# Mutating a minibinder against ribosomal RNA large subunit methyltransferase I

The target was ribosomal RNA large subunit methyltransferase I from Bacteroidota, possibly just one domain of it.

Target sequence: MAYSSIILKKGKQEPLLRKHPWIFSGAIHHHEGEVNVGDIVAVYSFDRQLMGYGLFEEGSLAVKMISFETSPDEEDF

Starting binder: SNYSRAVVEAMAPVVAASLDRVEATLDRFEEALKGYPVSMSDWEALAIEFQRAWALIKKYGLDDQFGARADRLETRFFNALDRNRELSQ

Backbone model:
């Protein structure tokens, strides 16, 4: 099943390039698909480069990265 | 869709106070980093407070007033976190 996506504002991918795990909601441009607390979301730069996958935690952190570049489902195998 | 002017005005000092706390904590972390790394649990607590501030900014449409300040603090946050990782190696 495809993940819903979070698209970052231009330039906000930079901390993820350094493998920092937290995305604040001020860094988010928009989302594609329905996103609920507890969902795994795909995270893209503004230019649509896949940055990885994270847990959507709006109530404490907007997104907490759980994988850079690799789908969690693929990692489970 | 939009909150009343009175509600937004009431939230501005709440956001300001939250960003003040984020900045004060970050100042303290940056000072500590002259000697030793700060624990990751302390970094996570700061991240949670910072996200709460960002969430209020977005919810009440306060980007014009606080967005630039919050962006600058975010840059400082990640730069300081980089320094913390270097000390931990």
């Amino acid at each position: 099943m495809a993940y819903s996506s979070i698209i970052l504002k231009k330039g906000k991918q930079e901390p993820l390039l350094r493998k920092h795990p937290w995305i604040f909601s001020g860094a988010i441009h928009h989302h594609e698909g329905e996103v609920n607390v507890g969902d795994i979301v795909a995270v893209y730069s503004f230019d649509r480069q896949l940055m990885g996958y994270g847990l959507f935690e709006e109530g404490s952190l907007a997104v907490k990265m759980i994988s850079f570049e690799t789908s969690p489902d693929e990692e489970d195998f | 869709s939009n909150y009343s002017r009175a509600v937004v005005e009431a939230m501005a000092p709440v956001v300001a106070a939250s960003l003040d706390r984020v900045e004060a904590t970050l100042d303290r972390f940056e000072e500590a980093l002259k000697g030793y790394p700060v624990s990751m649990s302390d970094w996570e607590a700061l991240a949670i407070e910072f996200q709460r501030a960002w969430a209020l900014i977005k919810k009440y449409g306060l980007d014009d007033q606080f967005g630039a300040r919050a962006d600058r603090l975010e840059t400082r946050f990640f730069n300081a976190l980089d320094r913390n990782r270097e000390l931990s190696q």

All structures and effects below were computed, not measured in experiments.

## Asparagine 79 to aspartate

The binder's Asn79, on helix 3, only grazed the target's Arg18. Against the starting baseline, the aspartate mutant was predicted to roughly tie on affinity, and it was not kept. Asp79 formed a salt bridge with Arg18, but exposed ion pairs often gain little over contact with water.

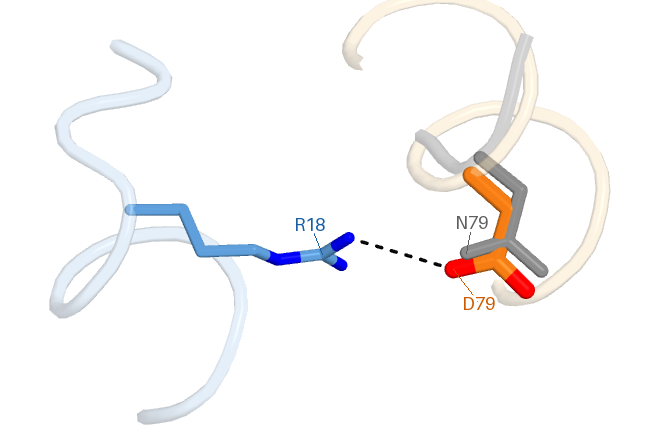
Asparagine 79 to aspartate beside the target's Arg18, with the old side chain gray, the new one orange and target residues blue. Only one of the repeated predictions is pictured each time, with dashes for its possible hydrogen bonds; a bond that most other predictions lack is treated as absent in the text.

## Tryptophan 43 to leucine, tryptophan 54 to lysine

On the binder's helix 2, Trp43 packed against the target's Trp22, and Trp54 against its Phe24 and Gly26. The double mutant was predicted to underperform the baseline badly. It had no reliable docked structure, possibly because two broad aromatic surfaces disappeared together.

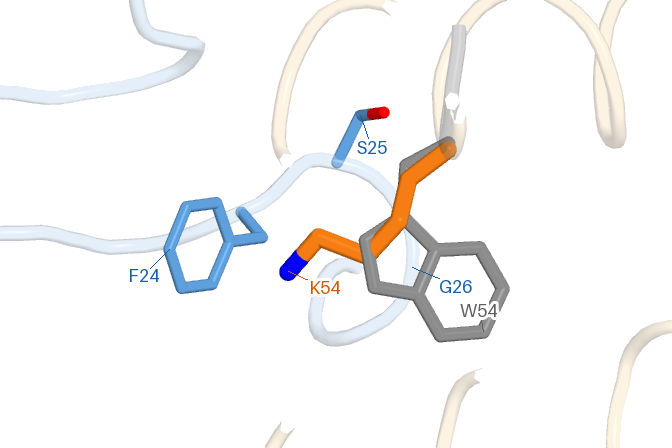
Tryptophan 54 to lysine, overlaid on the earlier pose, near the target's Phe24, Ser25 and Gly26.

## Tryptophan 54 to lysine, phenylalanine 78 to glutamine

Trp54 covered the target's Phe24 and Gly26, while the binder's Phe78 touched Pro15, His20 and Phe24. Introduced into the baseline, these mutations produced a large loss in predicted binding. Again no dependable pose emerged. Polar side chains probably suited the surroundings of Phe24 poorly, though neither mutation was tested alone.

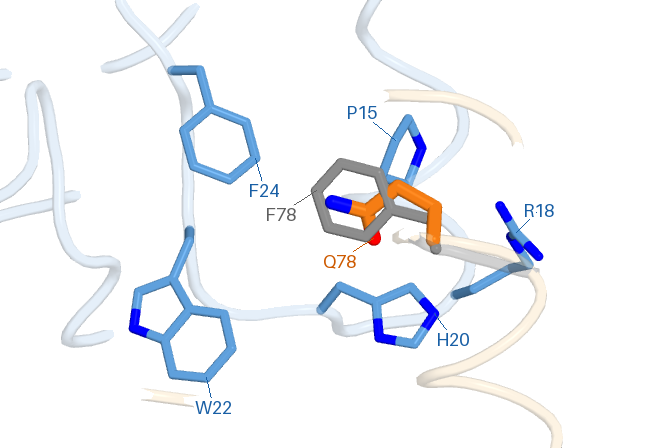
Phenylalanine 78 to glutamine, overlaid on the earlier pose, near the target's Pro15, His20 and Phe24.

## Alanine 6 to glutamate, glutamine 51 to glutamate

The binder's Ala6 made no lasting target contact. Its Gln51 packed against the target's Phe24, Ser60 and Ala62 and hydrogen-bonded to Ser25, including the backbone. Incorporating both glutamates boosted predicted affinity greatly, making this the new baseline.

Glu6 stayed out of the interface. Glu51 retained the hydrogen bonds and added packing against Ser25 and Leu61. A carboxylate is a strong hydrogen-bond acceptor, which could explain the gain, although Glu6 may have contributed.

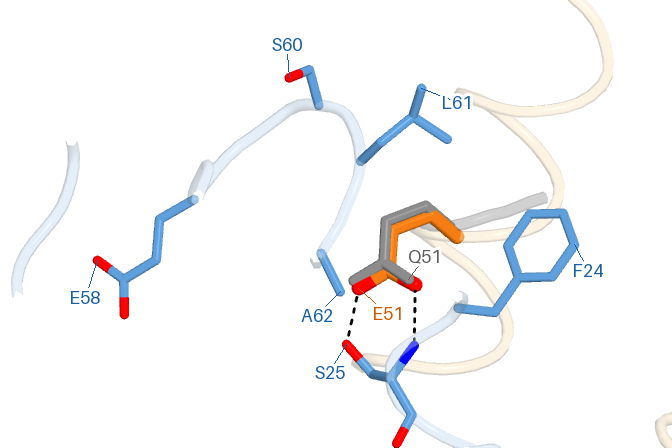
Glutamine 51 to glutamate among the target's Phe24, Ser25, Ser60, Leu61 and Ala62.

## Alanine 47 to glutamine, glutamate 51 to methionine

The binder's Ala47 sat against the target's Trp22 and Phe24, and Glu51 bonded to Ser25. Against the baseline, this mutant lost heavily on predicted affinity. Met51 gave up the Ser25 bonds. Gln47 still touched both rings, but the binder's Met40 and Trp43 left Trp22, and its Glu44 lost a salt bridge to Lys64. The larger residue at 47 may have displaced helix 2.

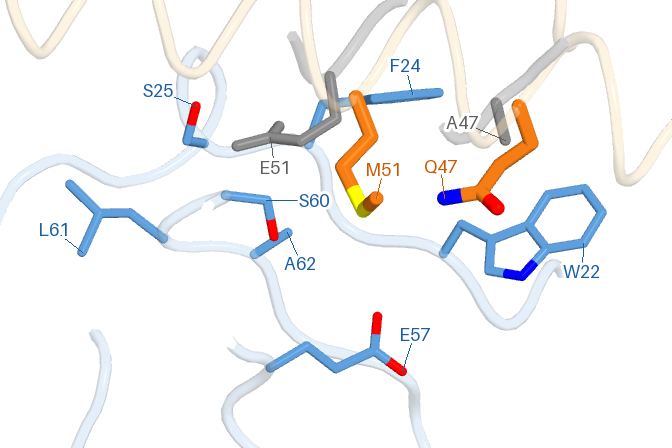
Alanine 47 to glutamine and glutamate 51 to methionine near the target's Trp22, Phe24 and Ser25.

## Phenylalanine 77 to leucine

The binder's Phe77 packed against the target's Trp22 and Phe24. The leucine mutant was predicted to outbind the baseline and replaced it. Leu77 only brushed Phe24, so the contacts did not explain the gain. Perhaps a smaller hydrophobic residue relieved crowding.

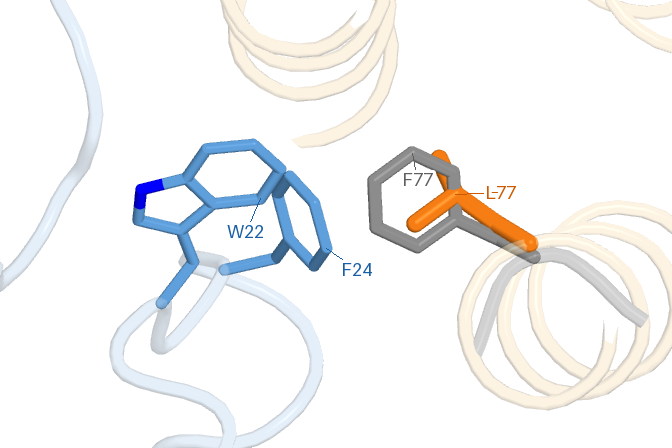
Phenylalanine 77 to leucine beside the target's Trp22 and Phe24.

## Leucine 81 to valine, arginine 85 to histidine

The binder's Leu81 rested on the target's Trp22, while Arg85 hydrogen-bonded to His20 and the backbone of Arg18 and Lys19. Introduced together, the mutations produced a steep drop in predicted binding. Both new residues touched Trp22, but His85 made none of arginine's bonds, probably lacking the reach. The binder's Lys58 also lost its hold on the target's Ser25.

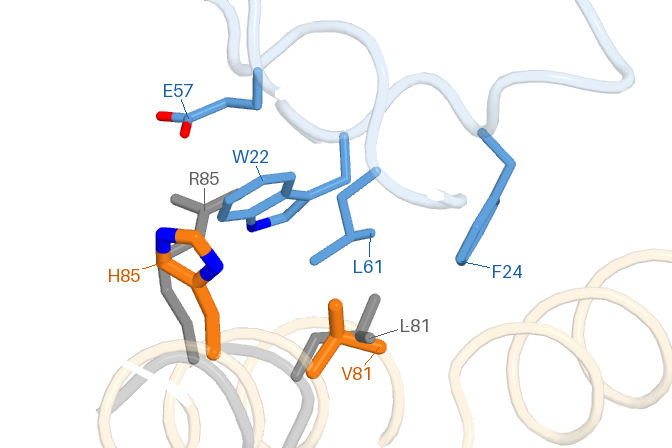
Leucine 81 to valine and arginine 85 to histidine, with the old binder overlaid on the new pose, near the target's Trp22 and Phe24.

## Alanine 47 to glutamine, leucine 81 to phenylalanine

Both binder residues touched the target's Trp22, and Ala47 also met Phe24. Incorporating this pair reduced predicted affinity sharply. Gln47 still met both rings, and Phe81 additionally reached His20 and Pro21. However, the binder's Glu44, Ile48 and Glu51 lost packing against Trp22, Ser60 and Leu61, respectively, suggesting that the added bulk shifted helix 2.

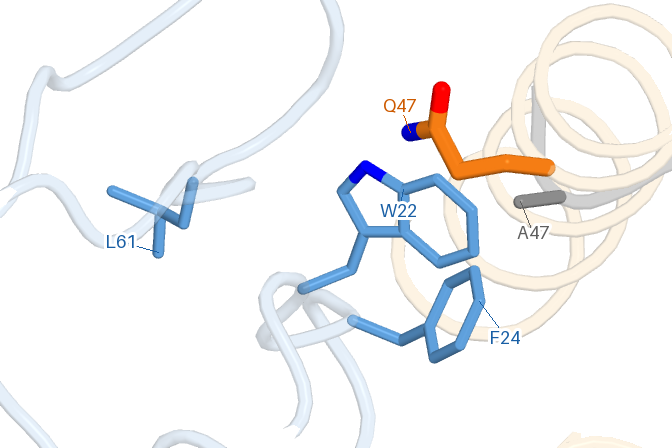
Alanine 47 to glutamine near the target's Trp22, Phe24 and Leu61.

## Leucine 77 to glutamine, leucine 81 to glutamate

The binder's Leu77 lightly touched the target's Phe24, and Leu81 packed against Trp22. Against the baseline, this mutant was predicted to lose by a wide margin. Its placement was uncertain, plausibly because polar groups are costly to bury against aromatic rings.

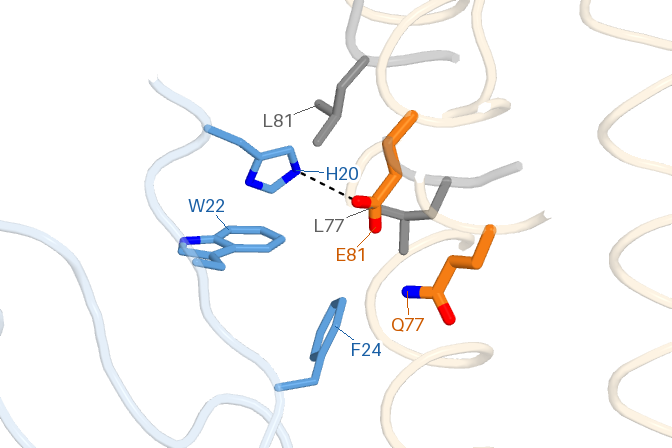
Leucine 77 to glutamine and leucine 81 to glutamate near the target's His20, Trp22 and Phe24.

## Glutamate 51 to arginine, phenylalanine 78 to tryptophan

The binder's Glu51 bonded to the target's Ser25, and Phe78 lay against Pro15, His20 and Phe24. The mutant fell far short of the baseline in predicted binding, with no trustworthy pose. Arginine cannot accept hydrogen bonds as glutamate does, and tryptophan may have been too large. Either could have been responsible.

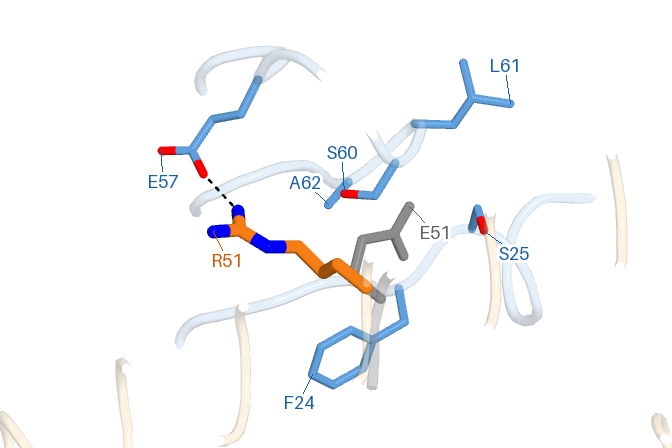
Glutamate 51 to arginine near the target's Phe24, Ser25, Ser60 and Leu61.

## Phenylalanine 78 to valine

This time the binder's Phe78, which spanned the target's Pro15, His20 and Phe24, changed alone. Introduced into the baseline, valine produced a large predicted loss in binding. Val78 kept Pro15 and His20 but missed Phe24, as did the binder's Trp54. Despite new contacts elsewhere, valine seemed too short to fill this site.

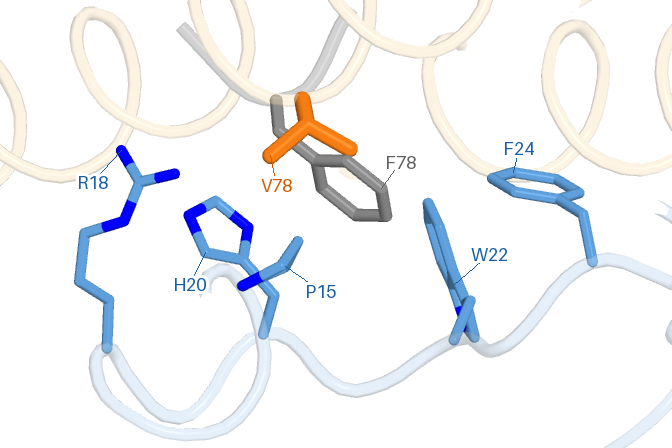
Phenylalanine 78 to valine among the target's Pro15, His20 and Phe24.

## Threonine 25 to glutamate, phenylalanine 50 to leucine

The binder's Thr25 had no persistent target contact, and its Phe50 packed against the target's Phe24. Incorporating both mutations boosted predicted affinity, and they were carried forward. Leu50 still touched Phe24 and Glu25 stayed clear of the target, leaving the gain unexplained. A ring at 50 was apparently unnecessary.

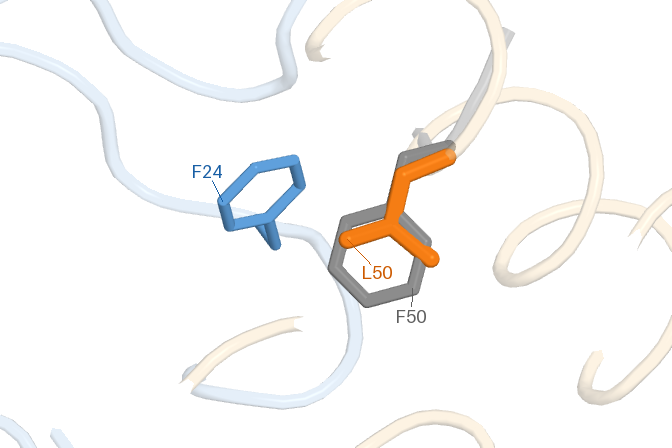
Phenylalanine 50 to leucine beside the target's Phe24.

## Leucine 81 to serine, aspartate 82 to glutamine

The binder's Leu81 touched the target's Trp22, while Asp82 formed a salt bridge with Arg18 and a hydrogen bond with His20. Against the baseline, the mutant lost badly on predicted affinity. It could not be docked reliably, perhaps because a hydrophobic contact and a charge pair were removed together.

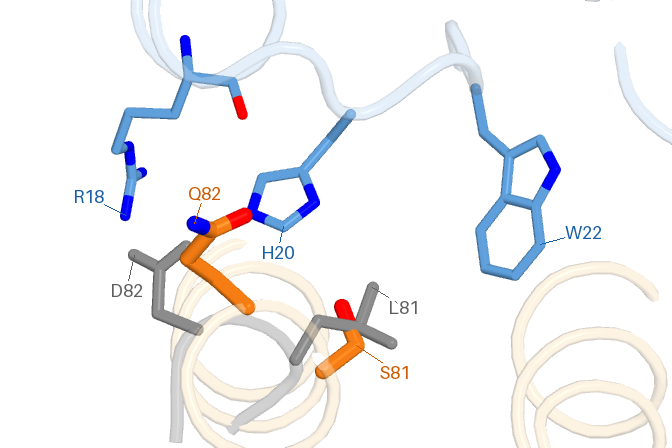
Leucine 81 to serine and aspartate 82 to glutamine, overlaid on the earlier pose, near the target's Arg18, His20 and Trp22.

## Glutamate 51 to leucine, leucine 81 to valine

The binder's Glu51 hydrogen-bonded to the target's Ser25, and Leu81 lay on Trp22. This mutant was expected to bind far more weakly than the baseline and had no convincing pose. A leucine side chain cannot hydrogen-bond to Ser25, and the shorter valine may have added to the loss.

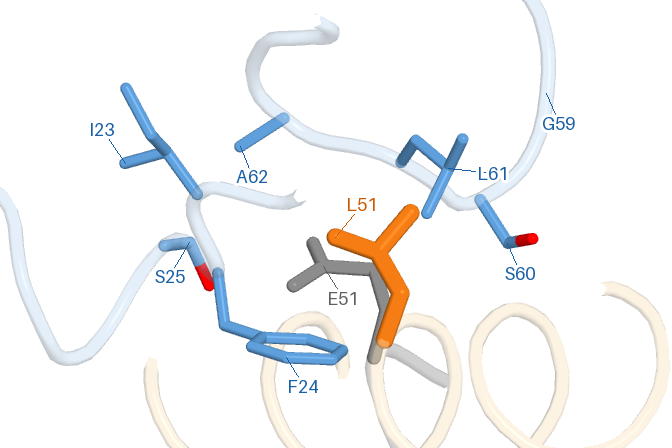
Glutamate 51 to leucine near the target's Phe24, Ser25 and Leu61.

## Valine 7 to threonine, threonine 75 to aspartate

Neither binder residue, on helices 1 and 3 respectively, touched the target consistently. Introduced into the baseline, the pair produced a gain in predicted binding and was kept. The new residues made no steady contact either, so any effect was presumably indirect, perhaps through the fold or overall charge.

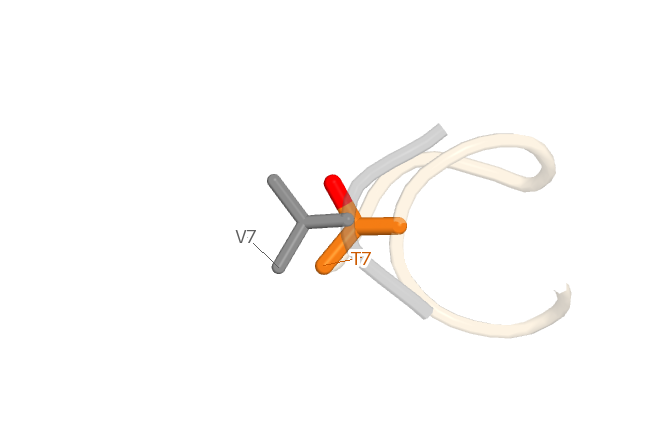
Valine 7 to threonine, with no target residue close enough to draw.

## Alanine 47 to leucine, leucine 50 to isoleucine

The binder's Ala47 touched the target's Trp22 and Phe24, and Leu50 touched Phe24. Incorporating these mutations reduced predicted affinity severely. Both positions kept their partners, but the binder's Trp43 and Glu44 came off Trp22, and the salt bridge to Lys64 broke. This resembled the Gln47 mutants and suggested a size limit at 47, although that position never changed alone.

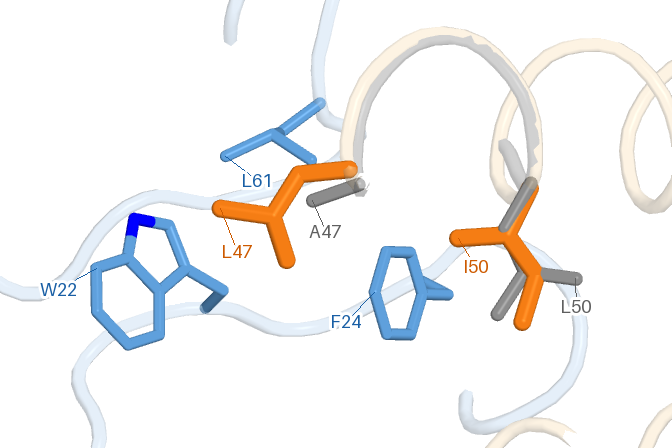
Alanine 47 to leucine and leucine 50 to isoleucine near the target's Trp22, Phe24 and Leu61.

## Phenylalanine 78 to tyrosine

The binder's Phe78 still nestled against the target's Pro15, His20 and Phe24. Against the baseline, the tyrosine mutant was predicted to lose heavily on affinity. Tyr78 retained that packing and added a hydrogen bond to Trp22's backbone, while the binder's Asn79 lost one to Arg18. The contacts hardly explained so large a drop, but burying the hydroxyl may have cost more than its bond returned.

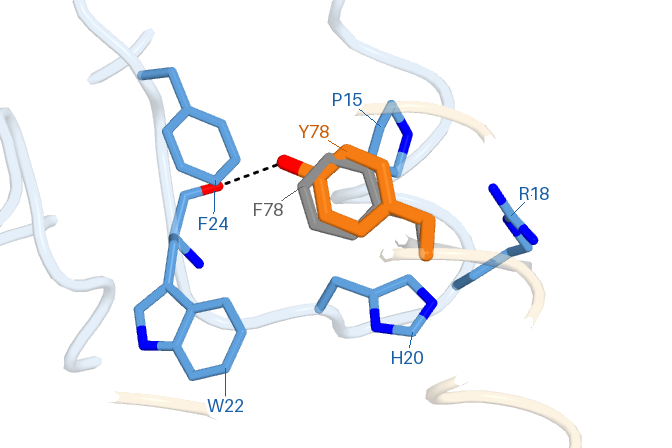
Phenylalanine 78 to tyrosine among the target's Pro15, His20, Trp22 and Phe24.

## Tryptophan 54 to aspartate, alanine 55 to aspartate

The binder's Trp54 covered the target's Phe24 and Gly26, while Ala55 had no stable contact. The mutant was predicted to underperform the baseline by far and yielded no reliable pose. As in the Lys54 mutants, losing the broad ring was a likely cause, though adjacent aspartates could also have destabilized the helix.

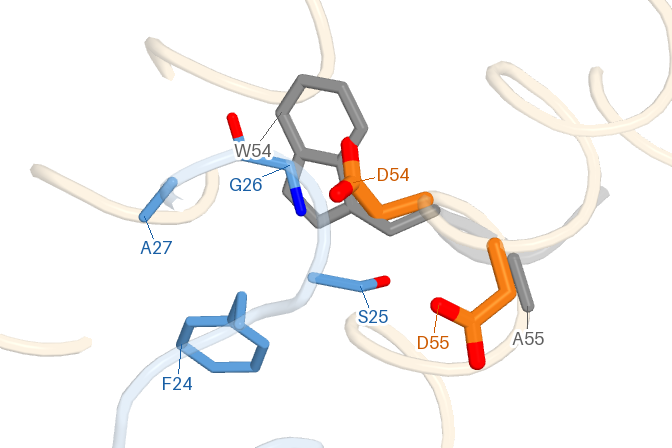
Tryptophan 54 to aspartate and alanine 55 to aspartate, overlaid on the earlier pose, near the target's Phe24, Ser25 and Gly26.

## The resulting binder and what the predictions favored

The best design carried Glu6, Thr7, Glu25, Leu50, Glu51, Asp75 and Leu77. It had a confidently modelled interface and was predicted to bind far better than the start.

Final binder: SNYSRETVEAMAPVVAASLDRVEAELDRFEEALKGYPVSMSDWEALAIELERAWALIKKYGLDDQFGARADRLEDRLFNALDRNRELSQ

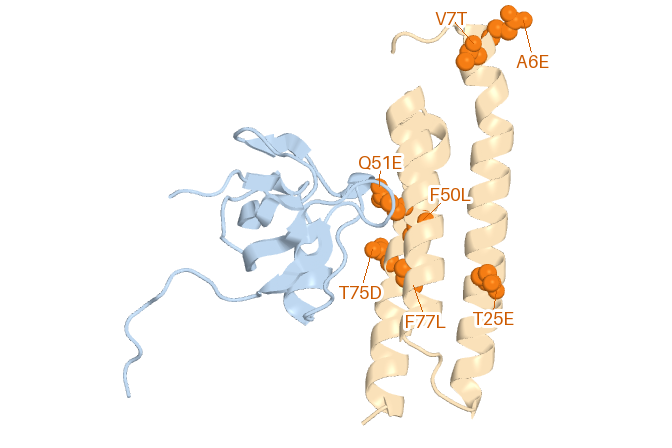
The final complex, with the target pale blue, the binder pale orange and the changed side chains as orange spheres.

The predictions favored hydrophobic cover for the target's Trp22 and Phe24. Binder residues Met40, Trp43 and Leu81 covered the first, and Leu50, Trp54, Leu77 and Phe78 the second, with a small Ala47 touching both. Leucine sufficed at 50 and 77, whereas 78 preferred phenylalanine to either valine or tyrosine.

Around that patch, the favored design offered Glu51 and Lys58 to the target's Ser25, Asp82 to Arg18 and His20, and a long Arg85 to His20 and the neighbouring backbone. Its Glu44 paired with the target's Lys64, and Asp71 and Glu74 with Lys12, though these were never mutated.

On evidence mostly from double mutants, the predictions argued against enlarging binder position 47, putting polar residues at 54, 77, 78 or 81, and giving up the hydrogen bonding at 51 or 85.